Interviewer: How does an antibody grip a surface where greasy side chains lie among many negative charges?

Designer: That is the problem posed by this largely helical site on acyl carrier protein. Carboxylates need polar partners or water, while nonpolar patches favor being covered. Every structure and outcome here is computed, and none rests on a binding measurement.

Interviewer: The target sequence is: MSDTADRVKKIVVEHLGVEADKVTEEASFIDDLGADSLDIVELVMAFEEEFGVEIPDDAAEKISTVSDAIKYIDENKG

The starting antibody Fv is: VH: EVQLVESGGGLVQPGGSLRLSCAASGFTFSRVLYHWVRQAPGKGLEWVASIYPPRGIISYADSVKGRFTISADTSKNTAYLQMNSLRAEDTAVYYCARSDATPGRYGAFDALDYWGQGTLVTVSS VL: DIQMTQSPSSLSASVGDRVTITCRASQSINNKLAWYQQKPGKAPKLLIYSATSLESGVPSRFSGSRSGTDFTLTISSLQPEDFATYYCQQRYGETLTFGQGTKVEIK

A model of the two together, with the target as the first chain:
């Protein structure tokens, strides 16, 4: 598990209040983890803060799974 | 200091309309979810509507859908509730409240961390 | 809609008592539960968010816990200023629902 993956998973567990074993890389925020539109807004803000990245709205719309978030963060952190 | 000041309450006949305002100050408005919550005399709290203005995300309670419209003017730091087709059961104190998604705070959108003083709406013949 | 069943409806307790108030959600709401205190004629005040997190400025005698869909507010040592009505509230699936309230009276 990469450092980015571990940190993303921790944020998702803390923000959504889900069990850690449900937060797999293939898990969908909406379909598998029960996130709604406001949860996604809050998660994106938390990722930006934790990793020092910007996630514009058009990029955020493409982030559907935990692995999508990890990939975007890895590709955009300094 | 944080302030939310409701206004626009009053006496109105059934079928009438009122517009409530919630003037906000003392915080950054770009990450704030606004809510209207009402409380009928001697009763509990009932959520009415919410708006997250940066993304235009709006939700309504079933009891007010089609009759009430929530909106916001971020240039004036003000949220609004347009209430149409008012009924006796809409009589309540209407509170404006916020959820503040300040960085580093988990689950901020899940709770209403600051409430105004409320404005009374009375719907009576 | 998600129903929040709050119990008890009212209780009487003495200063220093441990007080427990429970909310049960009709379905899973993850940790999306808050607790509020409301005194007569005043707006509600946030105590607990995300089921267990204490709001800034709230005394440490207040705590929240979660077991599945059962949520508990505990006041470890009741003080005279804790006489109030307490509400739970959920925000899951873009709607908000409050419990019916628990009135705490000082004996």
């Amino acid at each position: 598990m990469s450092d980015t993956a571990d940190r993303v998973k921790k944020i998702v567990v803390e923000h959504l209040g889900v069990e850690a074993d449900k937060v797999t890389e293939e898990a969908s925020f909406i379909d598998d983890l029960g996130a709604d539109s406001l949860d996604i807004v809050e998660l994106v803000m938390a990722f930006e803060e934790e990793f020092g990245v910007e996630i514009p709205d058009d990029a955020a719309e493409k982030i559907s799974t935990v692995s999508d978030a990890i990939k975007y963060i890895d590709e955009n952190k300094g | 200091e944080v302030q939310l000041v409701e206004s626009g309450g009053g006496l109105v006949q059934p079928g009438g309309s009122l517009r409530l305002s919630c003037a906000a100050s003392g915080f950054t408005f770009s990450r704030v979810l606004y809510h209207w919550v009402r409380q009928a005399p001697g009763k509990g709290l009932e959520w009415v509507a919410s708006i997250y203005p940066p993304r235009g995300i709006i939700s309504y309670a079933d009891s007010v859908k089609g009759r009430f419209t929530i909106s916001a003017d971020t240039s004036k730091n003000t949220a609004y509730l347009q209430m149409n087709s008012l009924r006796a059961e809409d009589t309540a104190v209407y509170y404006c409240a916020r959820s503040d998604a300040t960085p580093g705070r988990y689950g901020a959108f899940d709770a209403l961390d600051y409430w105004g003083q409320g404005t009374l709406v009375t719907v009576s013949s | 809609d998600i129903q929040m069943t709050q119990s008890p409806s009212s209780l009487s307790a003495s200063v220093g008592d441990r007080v427990t108030i429970t909310c049960r959600a009709s379905q899973s709401i993850n940790n999306k539960l808050a607790w509020y205190q409301q005194k007569p004629g005043k707006a509600p005040k946030l105590l607990i968010y995300s089921a267990t997190s204490l709001e800034s400025g709230v005394p440490s005698r207040f705590s929240g816990s979660r077991s599945g869909t059962d949520f508990t507010l505990t006041i470890s040592s009741l003080q005279p200023e804790d006489f109030a009505t307490y509400y739970c509230q959920q925000r899951y699936g873009e709607t908000l629902t409050f419990g019916q309230g628990t009135k705490v009276e000082i004996k």

Numbering runs sequentially along each chain, with antibody residues marked heavy or light. What happens with heavy A101Y and A108S?

Designer: Heavy Ala101 rests on target Met45, and the backbone of heavy Ala108 hydrogen-bonds to target Glu42. The modelled interface improves, making this the best design so far. Heavy Tyr101 spans target Glu42, Met45 and Ala46, while heavy Ser108 keeps the backbone bond. Broader coverage of the helix probably helps, though the mutations are not separated.

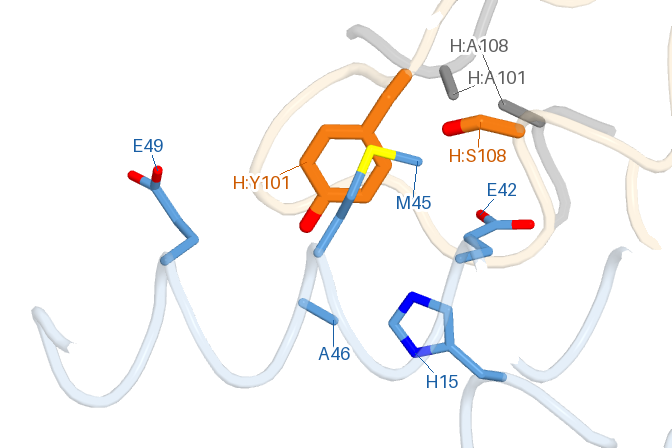
Heavy A101Y and A108S near target Glu42, Met45 and Ala46, with old side chains gray, new ones orange and target residues blue. Dashes in these pictures mark polar contacts in a single prediction; the description keeps to bonds found in a majority of the models.

Interviewer: From there, what about heavy Y101T with light E94Y?

Designer: Heavy Tyr101 has that broad footprint, and light Glu94 hydrogen-bonds to target Ser37. This design scores far below the best so far. Light Tyr94 still bonds to Ser37, but heavy Thr101 reaches only target Met45, so lost coverage may contribute.

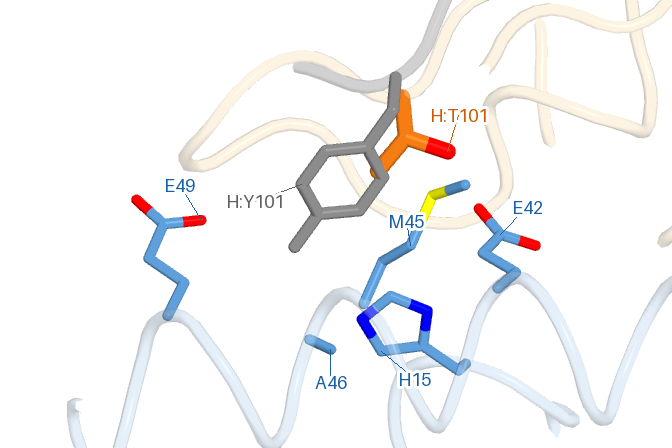
Heavy Y101T beside target Glu42, Met45 and Ala46.

Interviewer: And heavy R55L with light G93F?

Designer: Heavy Arg55 lies against target Asp57, and light Gly93 makes a backbone hydrogen bond to target Asp36. The prediction is about level, so neither mutation is kept. Both contacts survive, suggesting that neither depends on the original side chain.

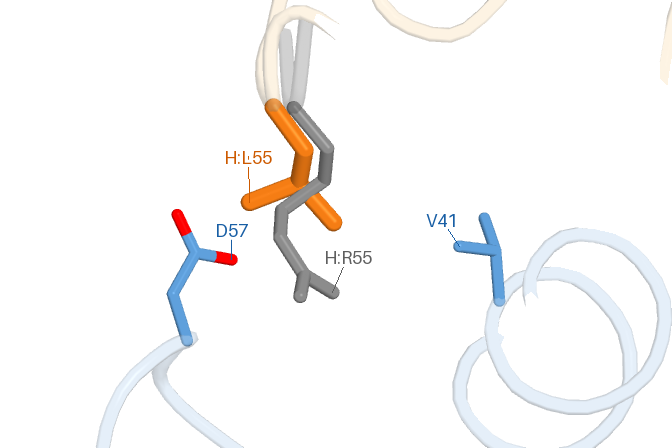
Heavy R55L near target Val41 and Asp57.

Interviewer: What do heavy P103G and F109Y do?

Designer: In CDR-H3, heavy Pro103 touches target Glu49. Heavy Phe109 covers target Leu38, Val41 and Met45, and its backbone bonds to Glu42. The pair comes out behind in the prediction. Heavy Gly103 hardly reaches Glu49, and heavy Tyr109 contacts only Glu42. The hydroxyl may suit the greasy patch poorly, or glycine may loosen the loop.

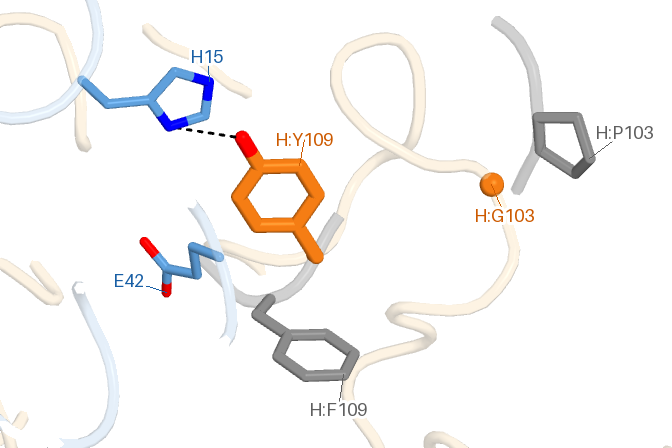
Heavy F109Y and P103G near target His15 and Glu42, with the old binder laid onto the new pose.

Interviewer: How about heavy Y106S and F109R?

Designer: Heavy Tyr106 sits against target Glu14 and His15, hydrogen-bonding to Glu14, while heavy Phe109 covers the nonpolar patch. The modelled interface deteriorates sharply. No reliable placement emerges, so the new contacts are unknown. Losing two rings and bringing charge to a greasy spot could be responsible.

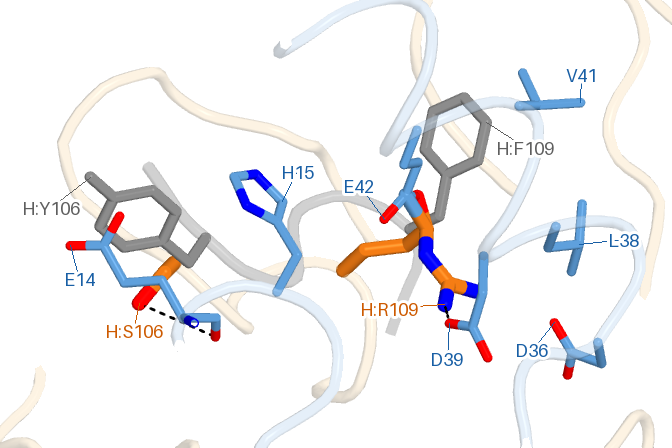
Heavy F109R and Y106S with target Glu14, His15, Leu38, Val41 and Glu42.

Interviewer: Take heavy Y101N and S108N.

Designer: Heavy Tyr101 spans target Glu42, Met45 and Ala46, and heavy Ser108 holds Glu42 through its backbone. The design scores below the best so far. Heavy Asn101 touches only Met45, heavy Asn108 scarcely meets Glu42, and contacts with target Glu14 and Glu49 disappear. Removing the ring may unseat the loop.

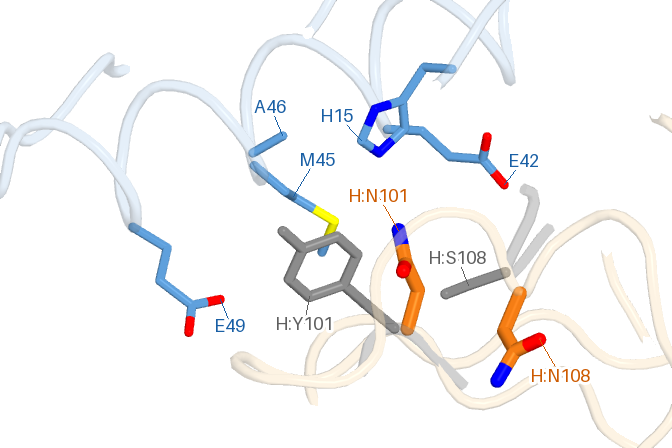
Heavy Y101N and S108N around target Glu42, Met45 and Ala46.

Interviewer: What follows from heavy L33T and Y106H?

Designer: Heavy Leu33 contacts target Leu38, and heavy Tyr106 contacts target Glu14 and His15. The modelled interface deteriorates. Heavy Thr33 only grazes Leu38, heavy His106 finds no stable partner, and heavy Gly107 and Ser108 lose their backbone bonds to target Glu42. Smaller, more polar residues seem to support the interface less well here.

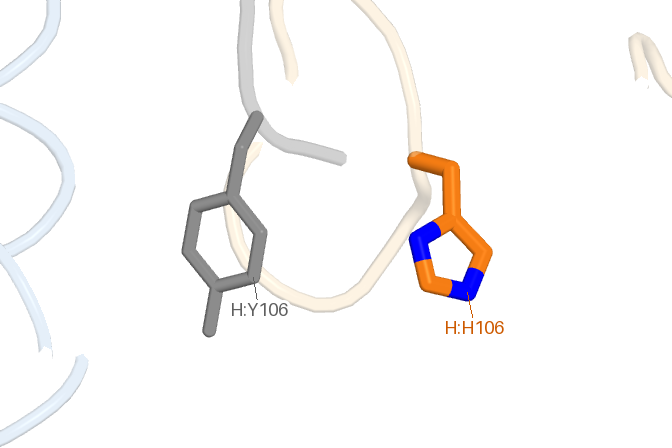
Heavy Y106H, with the old binder laid onto the new pose and no target residue close enough to draw.

Interviewer: Suppose the mutations are heavy F109L and light R91K.

Designer: Heavy Phe109 covers target Leu38, Val41 and Met45. Light Arg91 touches Leu38 and forms salt bridges with target Asp36 and Asp39. These come out behind in the prediction. Heavy Leu109 meets only target Glu42, and light Lys91 loses Asp39. Although both swaps are conservative, leucine probably lacks the ring's breadth, and lysine the forked tip that can engage two acids.

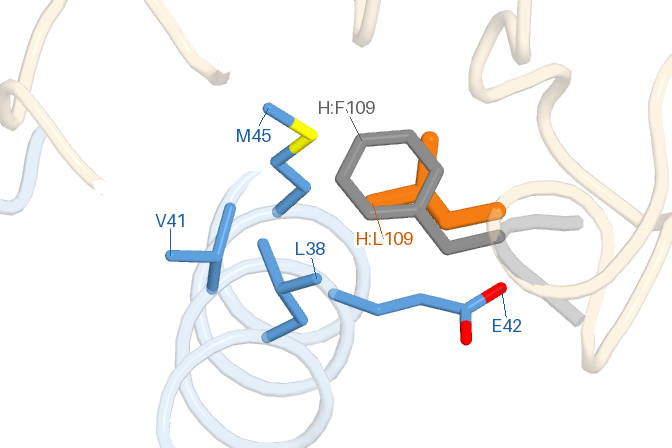
Heavy F109L among target Leu38, Val41, Glu42 and Met45.

Interviewer: And heavy I57V with S108T?

Designer: Heavy Ile57 lies on target Ser37 and Leu38, and heavy Ser108 has its backbone bond to target Glu42. This scores below the best design so far. Those contacts persist, but heavy Tyr106 loses its bond to target Glu14 and heavy Phe109 leaves Leu38. Any cause appears indirect, perhaps threonine's branch shifting the loop.

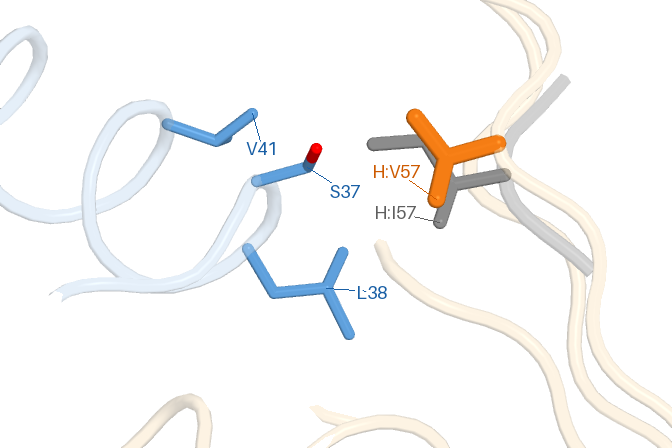
Heavy I57V near target Ser37, Leu38 and Val41.

Interviewer: Where do heavy R31L and Y106M lead?

Designer: Heavy Arg31 rests on target Met45 and forms a salt bridge with Glu48, while heavy Tyr106 engages target Glu14 and His15. The design comes out behind in the prediction. Heavy Met106 keeps both neighbors and adds target Ile11 and Ala46, though without the hydrogen bond. Heavy Leu31 loses the salt bridge and most contact with Met45, which may outweigh that extra packing.

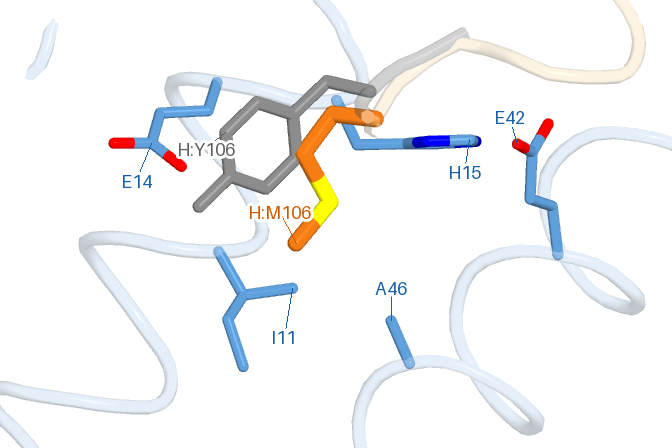
Heavy Y106M among target Ile11, Glu14, His15 and Ala46.

Interviewer: What about heavy A111S and light E94L?

Designer: Heavy Ala111 has no consistent target contact, and light Glu94 hydrogen-bonds to target Ser37. The modelled interface improves, and both mutations carry forward. Heavy Ser111 stays out of contact, while light Leu94 settles against target Asp36 and Leu38. Replacing an acid near Asp36 with a nonpolar partner for Leu38 is a plausible gain, though the serine could act indirectly.

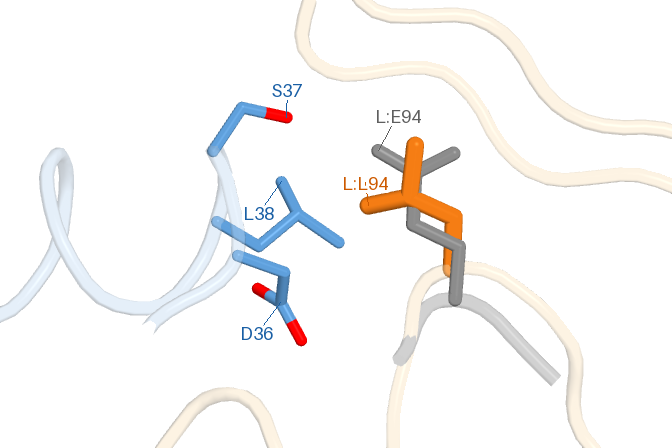
Light E94L beside target Asp36, Ser37 and Leu38.

Interviewer: On that background, what do heavy Y106I and S108N do?

Designer: Heavy Tyr106 now simply leans on target Glu14 and His15, and heavy Ser108 bonds to target Glu42 through its backbone. The pair scores above its parent and becomes the best design so far. Heavy Ile106 keeps both contacts, and heavy Asn108 adds packing and a side-chain hydrogen bond to Glu42. Heavy Tyr101 and the backbone of heavy Gly104 gain bonds to target Glu49, and heavy Asp110 is no longer close to the like-charged Glu42. Asparagine fared differently alongside heavy Y101N, so its value probably depends on how the loop is seated.

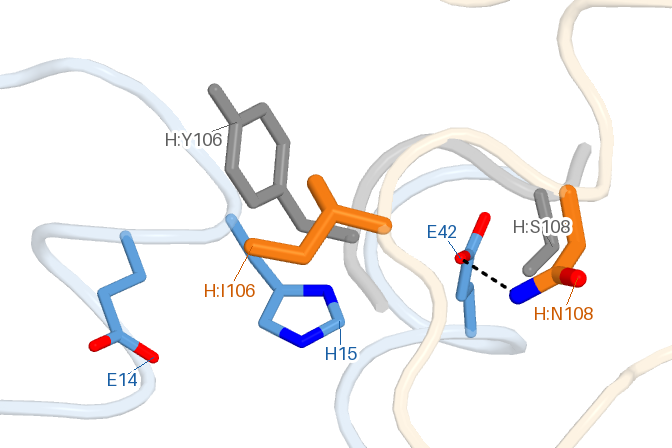
Heavy Y106I and S108N with target Glu14, His15 and Glu42.

Interviewer: How do heavy N108V and light G93I fare?

Designer: Heavy Asn108 holds target Glu42 by backbone and side chain, and light Gly93 bonds to target Asp36. They come out far behind in the prediction. Heavy Val108 retains only the backbone bond, light Ile93 barely reaches Asp36, and heavy Asp110 is near Glu42 again. Lost hydrogen bonds and renewed repulsion likely both count.

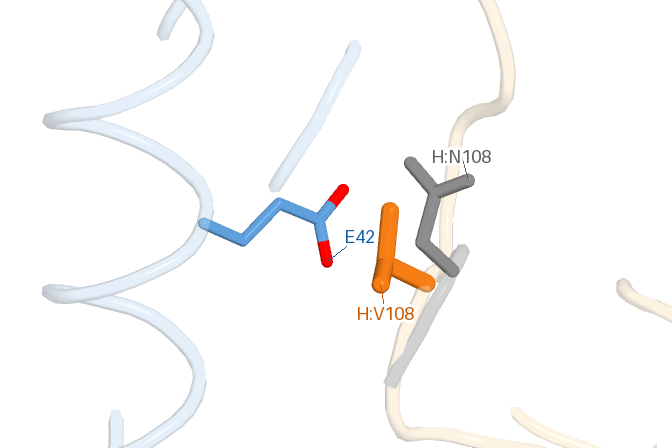
Heavy N108V beside target Glu42.

Interviewer: And heavy R55H with G104Y?

Designer: Heavy Arg55 now touches target Asp57 and Glu61, and heavy Gly104 makes its backbone bond to target Glu49. The modelled interface deteriorates. Heavy His55 trades Glu61 for target Val41 and hydrogen-bonds to Asp57, while heavy Tyr104 keeps the Glu49 bond and adds packing. These contacts do not readily explain the decline.

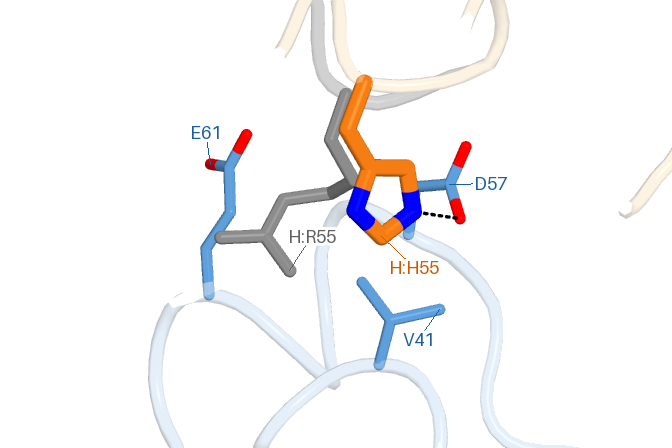
Heavy R55H near target Val41, Asp57 and Glu61.

Interviewer: What happens with heavy R31Y and light L94Y?

Designer: Heavy Arg31 contacts target Met45 and pairs with Glu48, and light Leu94 touches target Asp36 and Leu38. The design scores far below the best so far. Heavy Tyr31 keeps Met45 without the salt bridge, and light Tyr94 exchanges Leu38 for a hydrogen bond to target Ser37. Either loss could matter, and both echo earlier setbacks at these positions.

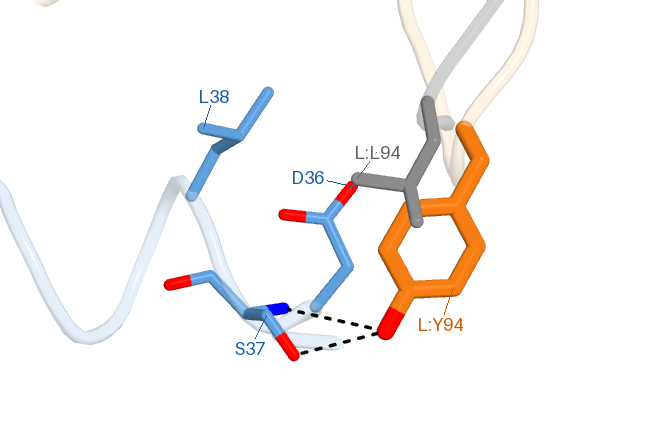
Light L94Y beside target Asp36, Ser37 and Leu38.

Interviewer: Consider heavy N108Y and light L94E.

Designer: Heavy Asn108 grips target Glu42, while light Leu94 lies on target Asp36 and Leu38. The modelled interface deteriorates greatly. Heavy Tyr108 reaches target Met45 and still bonds to Glu42, but heavy Tyr101 loses that residue, perhaps through crowding. Light Glu94 bonds to target Ser37 yet puts negative charge beside Asp36, and heavy Asp110 nears Glu42. Repulsion plausibly outweighs the new bonds.

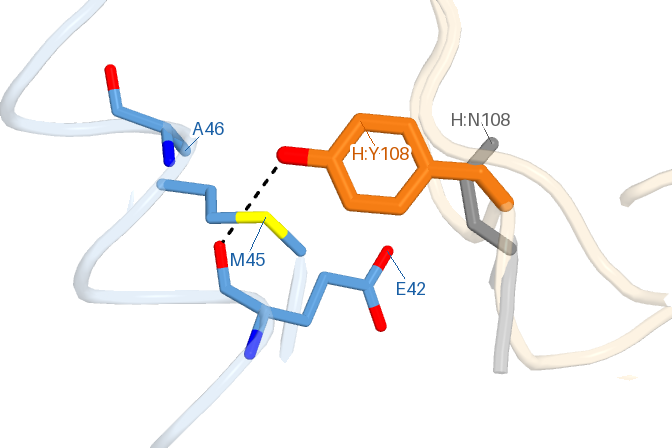
Heavy N108Y near target Glu42, Met45 and Ala46.

Interviewer: What about heavy I57K and F109H?

Designer: Heavy Ile57 touches target Ser37 and Leu38, and heavy Phe109 covers target Val41 and Met45 while bonding to Glu42. This comes out far behind in the prediction, with no trustworthy binding arrangement. Both mutations bring polar groups to nonpolar surface, a likely cost even on an acidic target.

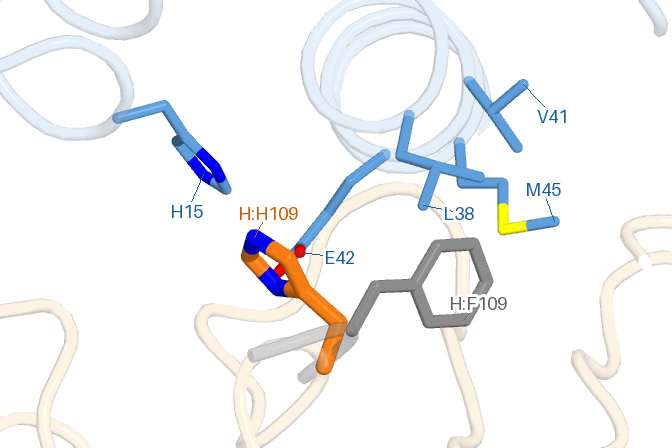
Heavy F109H near target Leu38, Val41, Glu42 and Met45, with the variant laid onto the earlier design's pose.

Interviewer: And heavy R55K with N108L?

Designer: Heavy Arg55 reaches target Asp57 and Glu61, and heavy Asn108 bonds to target Glu42. The pair scores far below the best design so far. Heavy Lys55 only brushes target Val41 and Asp57, and heavy Leu108 touches Glu42 without any hydrogen bond. Since heavy position 55 earlier tolerated leucine, I suspect the lost Glu42 bonds matter more.

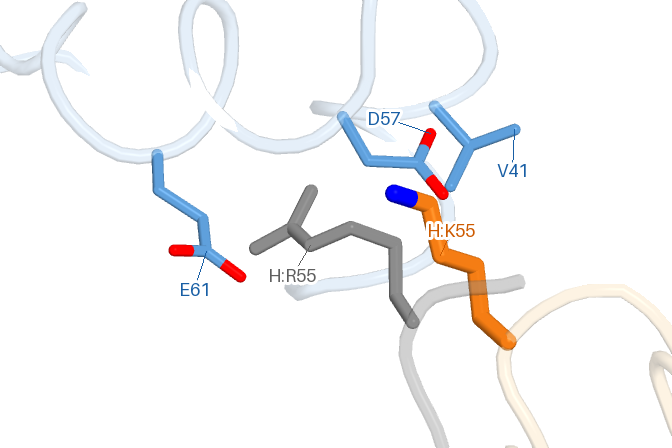
Heavy R55K near target Val41, Asp57 and Glu61.

Interviewer: Which design is best overall?

Designer: The one carrying heavy A101Y, Y106I, S108N and A111S with light E94L, where heavy position 108 began as alanine. It scores far above the start, with a confidently predicted interface.

Its sequence is: VH: EVQLVESGGGLVQPGGSLRLSCAASGFTFSRVLYHWVRQAPGKGLEWVASIYPPRGIISYADSVKGRFTISADTSKNTAYLQMNSLRAEDTAVYYCARSDYTPGRIGNFDSLDYWGQGTLVTVSS VL: DIQMTQSPSSLSASVGDRVTITCRASQSINNKLAWYQQKPGKAPKLLIYSATSLESGVPSRFSGSRSGTDFTLTISSLQPEDFATYYCQQRYGLTLTFGQGTKVEIK

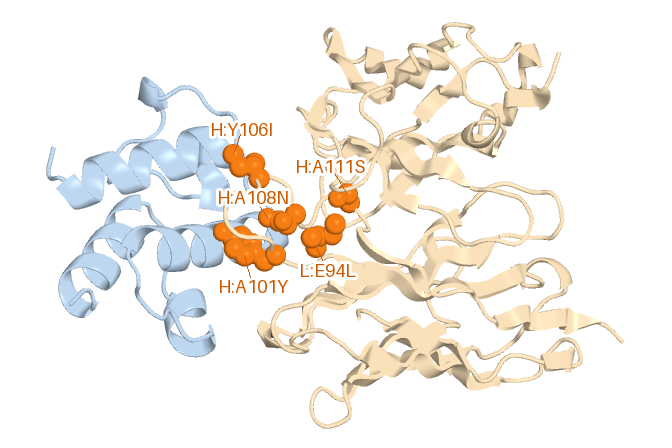
The whole final complex, with the target pale blue, the binder pale orange and side chains that differ from the start as orange spheres.

Interviewer: What does this target want from a binder?

Designer: The predictions favor nonpolar cover for target Leu38, Val41 and Met45, supplied by heavy Leu33, Tyr52, Ile57 and Phe109 and light Leu94. They favor a broad ring at heavy 101 and accommodate isoleucine at heavy 106 against target Glu14 and His15. CDR-H3 should offer hydrogen bonds to target Glu42 and Glu49, with asparagine at heavy 108 when the loop supports it. Positive charges belong opposite particular acids: heavy Arg31 at target Glu48, and light Lys32 and Arg91 at target Asp36 and Asp39.

Because mutations came in pairs, individual credit remains an inference. Still, the predictions argue against replacing heavy Phe109, shrinking heavy Tyr101, giving up those salt bridges, using valine, leucine or tyrosine at heavy 108, or placing glutamate or tyrosine at light 94.